Client: What is the target, and where does the binder sit?

Consultant: It is a DUF3293 domain-containing protein from Deinococcus, possibly a single domain of it. The site spans its N-terminal helix, a strand near its C-terminus, and neighboring loops and helical surface.

Client: The target sequence is MEKTLIQAYLNSPYTYNSTRLHLGESRSELSVVFPERWAMVTAFNPESRQLTPEENQERHAALEVAVRQLGHPVDHYVAGEGEWEEPGCFIRGISLAEAVQLGRDFQQNAVLFGVGSRVALVWVDPVIAVRMWWTQHLV

The starting 73-residue minibinder is PPFSSSSSGESSEANDRIADLILKYKSKKGEYVIVVNPSETTEEELEFIKEDAKSVGAKIIYVDYFGEEVEEQ

Here is the predicted structure of the unmutated complex.
């Protein structure tokens, strides 16, 4: 169901620099610093269809190559938790157009694109972006 | 997205509204859209958003906190 798919993106935890973050509707104080422009892109489970761990790791390696070929350093994040984790690339200095194209190249429904702590969930075809904020779980 | 992310994260009323907003614009057959709440957006941020919108061929839709379309101001 398409709404369930969107909610999966919106409700997932995202872990970056050992900090667990969620998408939210208002600005929150964070213990990590986000760069001026960034994207989170995964190659796991294209079209939201589960692949084997081996297949997903091959796709992840291909994504890392593609990021480097665009001229960006490769960093990492993880979406989800436990047995349902989806690792991906955290990409600094990337444009929205580049991020959208990477998502399309790896058959993803959406990517995350951000400016500092402002986060957009970006559907890649058609391009639909809704802007939100990172929030951090409080203990 | 993680296959069990809806069960591993907390659903919220705000996230439900955002999901409905995304579905609304997805149903508009291939139009590229960036959704902006002008009450939460500085003029400097809006200029960056306009550049991004141009780069991907998207139009900007302005909404209030309830997801209702409003004028840019």
């Amino acid at each position: 169901m398409e709404k369930t798919l969107i909610q999966a993106y919106l409700n997932s935890p995202y872990t970056y620099n050992s900090t667990r973050l969620h998408l939210g509707e208002s600005r929150s104080e964070l213990s990590v610093v986000f760069p001026e422009r960034w994207a989170m892109v995964t190659a796991f489970n294209p079209e939201s269809r589960q692949l084997t761990p081996e297949e997903n790791q091959e796709r992840h390696a291909a994504l890392e190559v593609a990021v480097r070929q665009l001229g960006h350093p490769v960093d990492h994040y993880v979406a989800g938790e436990g047995e349902w984790e989806e690792p991906g690339c955290f990409i600094r200095g990337i444009s929205l157009a580049e991020a959208v194209q990477l998502g399309r190249d790896f058959q993803q429904n959406a990517v995350l694109f951000g400016v500092g702590s402002r986060v957009a969930l970006v559907w890649v075809d058609p391009v639909i972006a809704v802007r939100m904020w990172w929030t951090q779980h409080l203990v | 997205p993680p296959f069990s992310s809806s069960s591993s994260g907390e659903s919220s009323e705000a996230n439900d509204r955002i999901a409905d907003l995304i579905l609304k614009y997805k149903s508009k057959k291939g139009e590229y859209v960036i959704v902006v709440n002008p009450s939460e957006t500085t003029e400097e941020e809006l200029e960056f958003i306009k550049e991004d919108a141009k780069s991907v061929g998207a139009k900007i839709i302005y909404v209030d906190y309830f997801g209702e379309e409003v004028e840019e101001q």

Consultant: All structures and binding effects here are computed rather than measured. Each mutant makes one swap in the incumbent, the best binder so far, and is compared with it.

Client: What does p.Asp16Glu do in the binder's first helix?

Consultant: Predicted binding is essentially unchanged, so the incumbent stays. Glutamate keeps aspartate's salt bridge to target Lys3 and hydrogen bond to target Gln7. Its longer chain also rests against Lys3, without evident benefit.

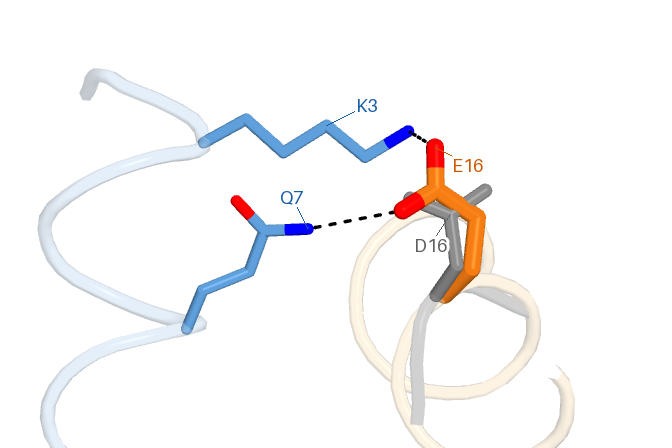
Binder p.Asp16Glu beside target Lys3 and Gln7, with the old side chain gray, the new one orange and target residues blue. Dashes in these pictures mark polar contacts in a single prediction; the text goes by what most predictions agree on, which may be fewer bonds.

Client: And p.Ile22Lys, in the same helix?

Consultant: It is strongly disfavored by the calculation and dropped. Isoleucine nestles against target Ile6 and Val130, whereas the lysine mutant yields no reliable model of the complex. Burying a charge among these nonpolar side chains is probably costly.

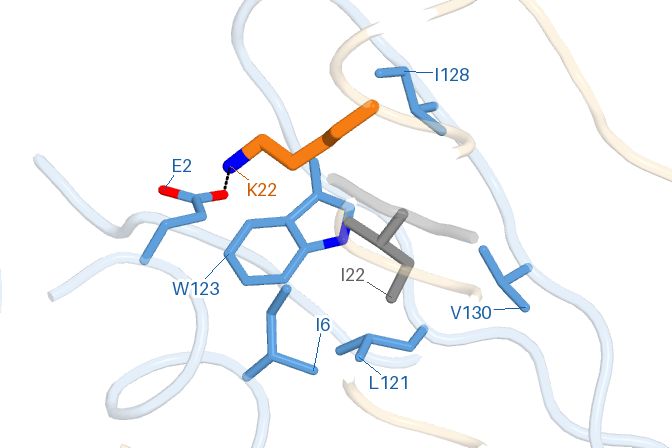
Binder p.Ile22Lys with target Ile6, Trp123, Val130 and neighbors.

Client: What about p.Phe48Met, in the second helix?

Consultant: Predicted binding hardly moves, and phenylalanine stays. The ring only grazes target Arg37, while flexible methionine reaches target Glu36, Arg37 and Val115 and hydrogen-bonds to Arg37 through its backbone. Other contacts come and go, with no net gain.

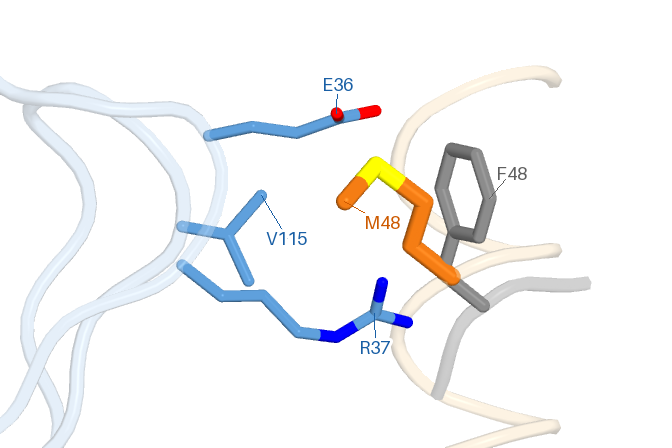
Binder p.Phe48Met with target Glu36, Arg37 and Val115.

Client: How does p.Asp16Ile fare?

Consultant: It is predicted to impair binding and is discarded. Isoleucine merely brushes target Lys3 and Gln7, forming neither the salt bridge nor the hydrogen bond. Since glutamate is tolerated, the carboxylate seems to matter more than chain length.

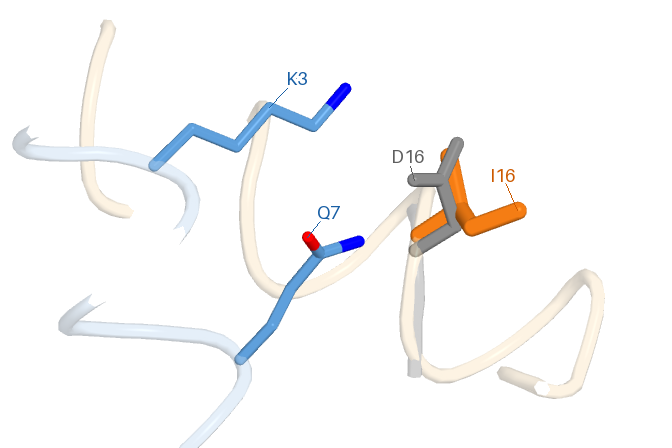
Binder p.Asp16Ile with target Lys3 and Gln7.

Client: And p.Pro1Ala, at the binder's N-terminus?

Consultant: Predicted binding is about the same, so proline remains. Its ring lies against target Leu5, Ala8 and Tyr9; alanine trades that for a backbone hydrogen bond to target Glu86. The terminus may be free to settle in different ways.

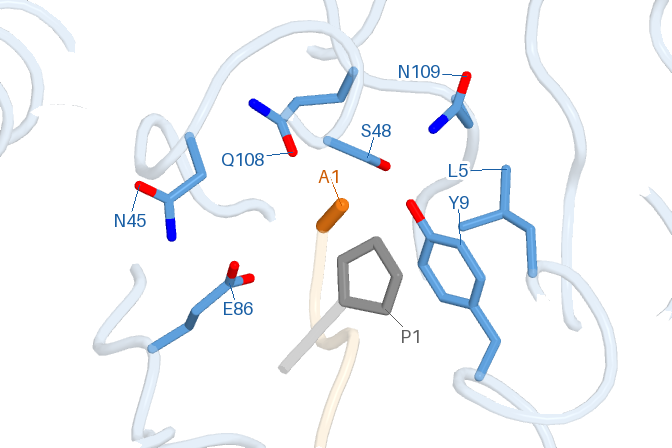
Binder p.Pro1Ala with target Leu5, Tyr9, Glu86 and neighbors.

Client: What does p.Phe3Tyr do in that loop?

Consultant: The calculation has no real preference, and the incumbent stands. Phenylalanine touches target Ser48 and Gln50, while tyrosine finds no lasting partner, suggesting that those contacts contribute little.

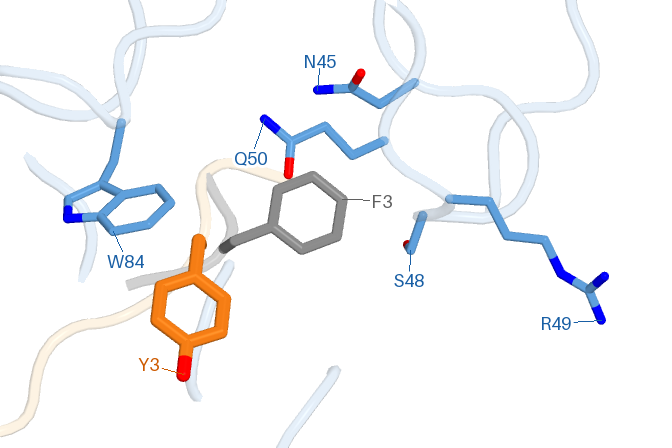
Binder p.Phe3Tyr with target Ser48, Gln50 and neighbors.

Client: How about p.Val56Thr, in the second helix?

Consultant: Predicted binding is reduced, so valine stays. Both similarly shaped residues meet target Leu96 and Ala97, but threonine puts a hydroxyl against this nonpolar patch, a likely penalty. Binder Leu23 and Lys26 also lose packing against target Glu2.

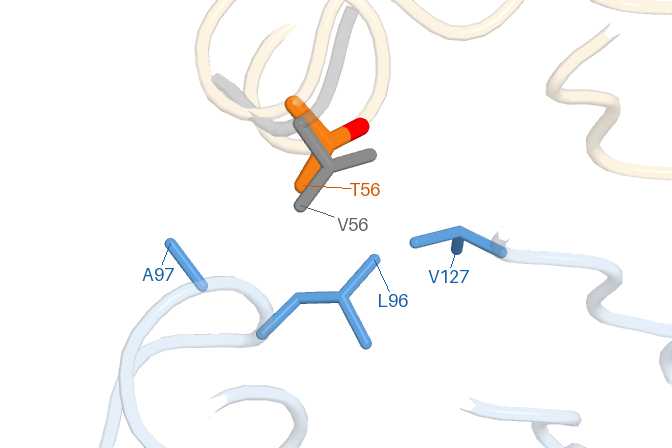
Binder p.Val56Thr with target Leu96, Ala97 and Val127.

Client: And p.Tyr32Asn, just before the binder's first strand?

Consultant: This swap is favored by the calculation, and the mutant becomes the incumbent. Tyrosine hydrogen-bonds to target Arg104 and leans on target Pro126 and Val127. The smaller asparagine still touches Val127 and hydrogen-bonds to its backbone, plausibly securing the end of the strand pairing. Binder Ile22 also gains contact with target Trp123, and binder Val56 with Val127.

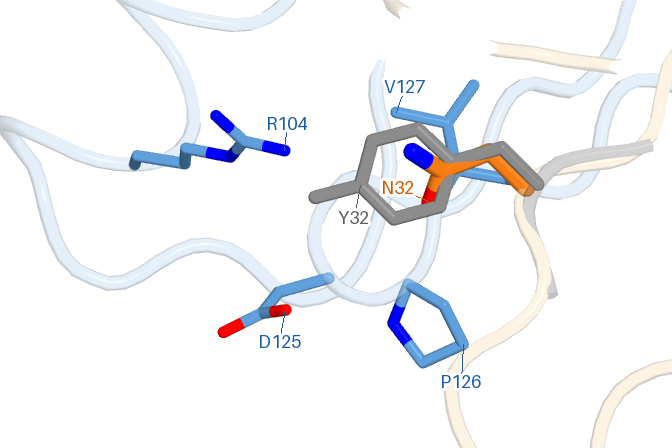
Binder p.Tyr32Asn with target Arg104, Pro126, Val127 and Asp125.

Client: What about p.Val35Ile, within that strand?

Consultant: Predicted binding is improved, so Ile35 joins Asn32 in the incumbent. Either residue pairs its backbone with target Ala129 and lies against target Val130, so the contacts don't explain the gain. The extra methyl group may fill space more snugly.

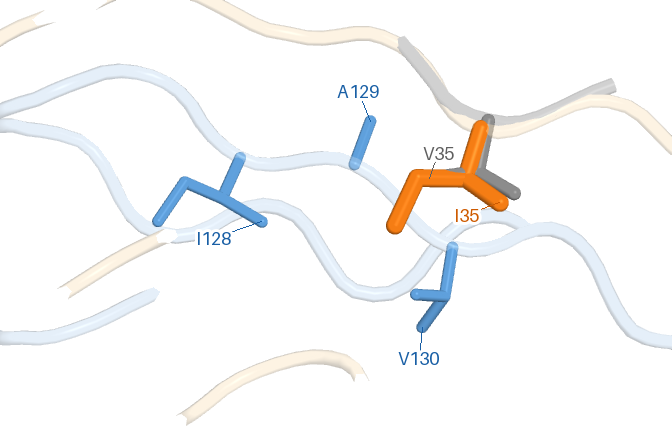
Binder p.Val35Ile with target Ile128, Ala129 and Val130.

Client: How does p.Phe3Trp compare?

Consultant: It leaves predicted binding much as it is and isn't kept. In this incumbent, Phe3 rests on target Trp84. Tryptophan instead meets target Leu5 and Ser48, hydrogen-bonding to the serine's backbone, in an apparently even trade.

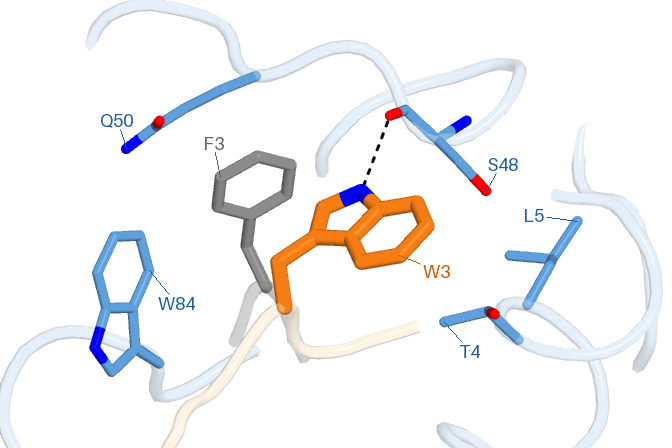
Binder p.Phe3Trp with target Leu5, Ser48, Trp84 and neighbors.

Client: And p.Asp16Glu on this incumbent?

Consultant: Predicted binding is again effectively unchanged, and aspartate stays. Both acids bridge to target Lys3 and hydrogen-bond to target Gln7, with glutamate adding some packing against Lys3.

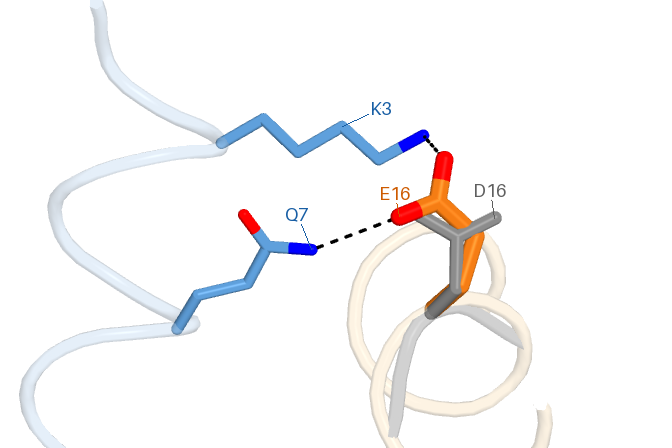
Binder p.Asp16Glu with target Lys3 and Gln7.

Client: What does p.Phe3Leu do?

Consultant: It is neither favored nor disfavored, so it is set aside. Leucine gives up the contact with target Trp84 and only skims target Ala8. An aromatic ring appears unnecessary here.

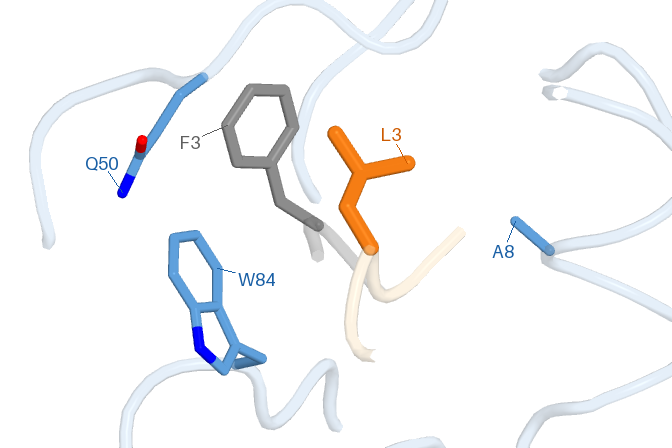
Binder p.Phe3Leu with target Ala8, Gln50 and Trp84.

Client: How about p.Ile18Gln, in the first helix?

Consultant: Predicted binding holds about level, and isoleucine remains. Glutamine contacts the same target Leu10, Val130 and Met132, perhaps through its methylene groups. Nearby, binder Asn15 gains hydrogen bonds to the target backbone and binder Ile22 reaches target Leu121, which may offset the added polarity.

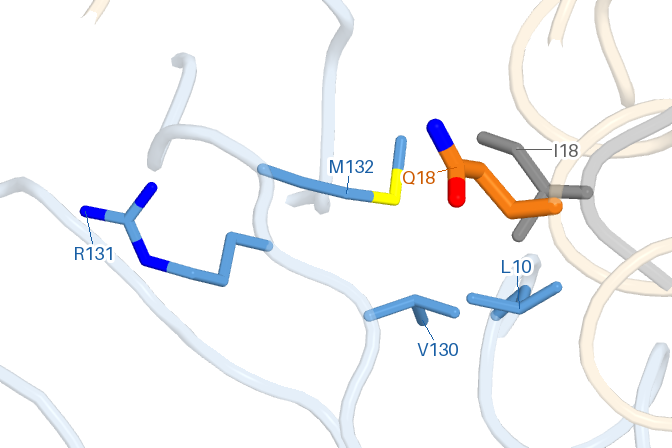
Binder p.Ile18Gln with target Leu10, Val130, Arg131 and Met132.

Client: And p.Asn32Met?

Consultant: The calculation disfavors it, so asparagine is retained. Methionine sits against target Pro126 and Val127, as tyrosine does, and likewise lacks asparagine's hydrogen bond to the Val127 backbone. That bond seems more valuable than extra bulk.

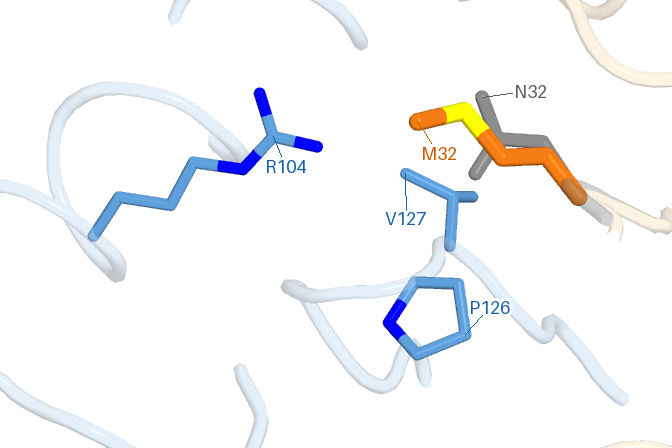
Binder p.Asn32Met with target Arg104, Pro126 and Val127.

Client: What happens with p.Asp20Asn, in the first helix?

Consultant: Predicted binding barely shifts, and the incumbent stands. The salt bridge to target Lys3 becomes a hydrogen bond, and binder Asp16 loses its bond to target Gln7. A neutral polar partner looks sufficient here, perhaps because Asp16 still supplies a charge.

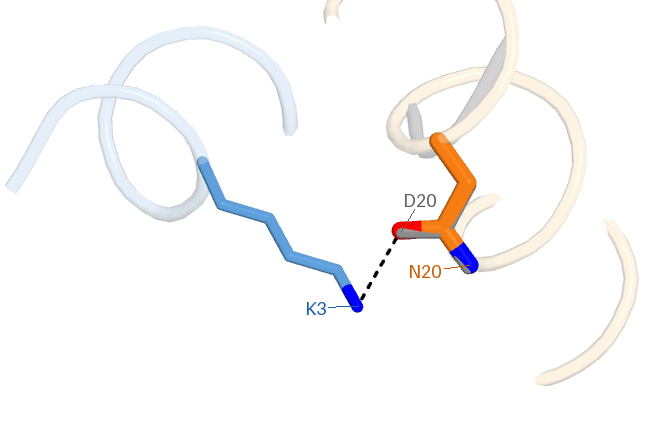
Binder p.Asp20Asn with target Lys3.

Client: And p.Glu10Ser, in the N-terminal loop?

Consultant: No appreciable change in binding is predicted, so glutamate stays. It scarcely reaches target Asn11, and the shorter serine makes no persistent contact, leaving little to lose.

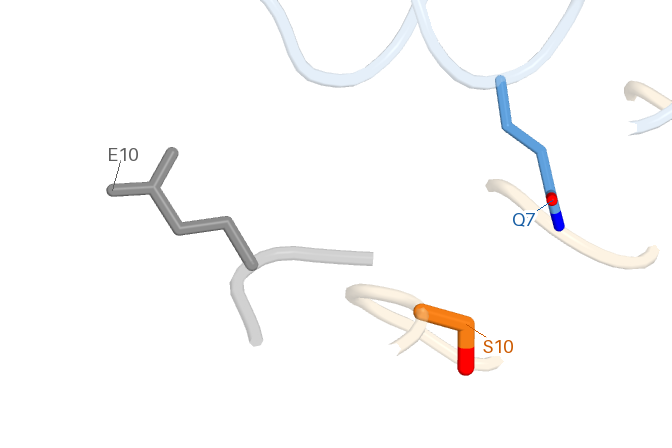
Binder p.Glu10Ser near target Gln7, with the old binder overlaid on the new pose.

Client: What about p.Thr41Asp, in the loop before the second helix?

Consultant: Predicted binding is practically unchanged, and threonine is kept. Its hydrogen bond to target Arg131 gives way to salt bridges with target Arg118 and Arg131. However, binder Glu45 loses its own bridge to Arg131, so the acids may be competing.

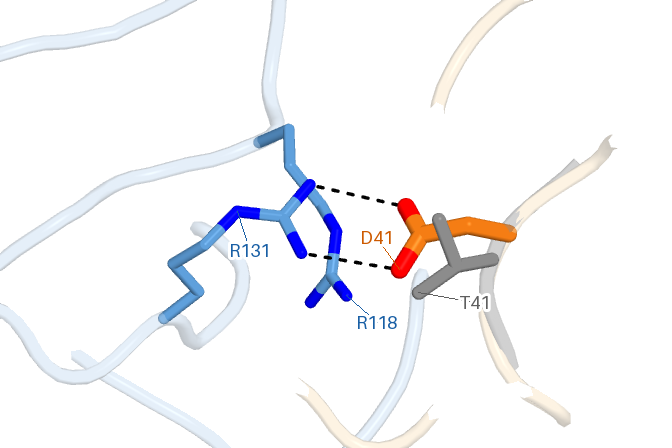
Binder p.Thr41Asp with target Arg118 and Arg131.

Client: And p.Ser11Asp, in the N-terminal loop?

Consultant: The calculation rates it about even, and it isn't adopted. Serine lightly brushes target Asn11, while the added carboxylate finds no stable partner and probably faces solvent.

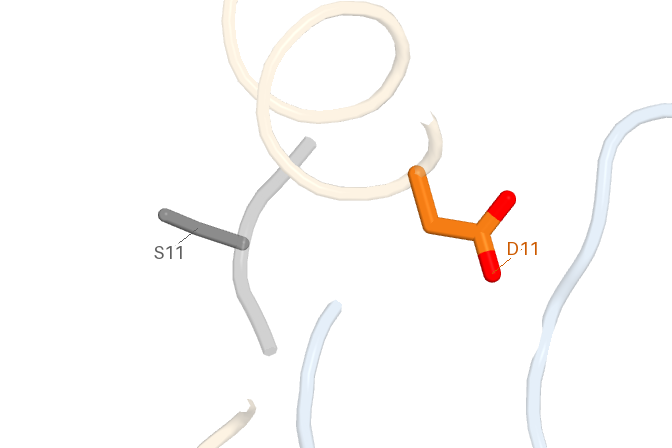
Binder p.Ser11Asp, with the old binder overlaid on the new pose and no target residue close enough to draw.

Client: Which design is best overall?

Consultant: The one carrying p.Tyr32Asn and p.Val35Ile, which has a confidently modelled interface and better predicted binding than the start. Its sequence is PPFSSSSSGESSEANDRIADLILKYKSKKGENVIIVNPSETTEEELEFIKEDAKSVGAKIIYVDYFGEEVEEQ

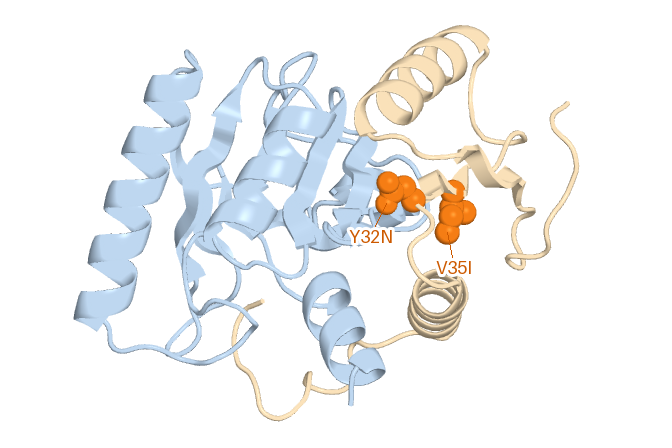
The final complex, with the target pale blue, the binder pale orange and the changed side chains as orange spheres.

Client: So what does this target want from a binder?

Consultant: The predictions favor nonpolar side chains at binder position 22, facing target Ile6, Trp123 and Val130, and at 56, facing target Leu96, Ala97 and Val127. Binder Val33 and Ile35 pair their backbones with the target strand at Val127 and Ala129. Isoleucine is preferred over valine at 35, and asparagine, able to bond to the target backbone, over tyrosine or methionine at 32. Binder position 16 suits either acid, opposite target Lys3 and Gln7.

The calculation disfavors lysine at binder position 22, threonine at 56 and isoleucine at 16. Binder positions 1, 3, 10, 11, 18, 20, 41 and 48 tolerate the swaps tried, but even added contacts there bring no clear predicted gain.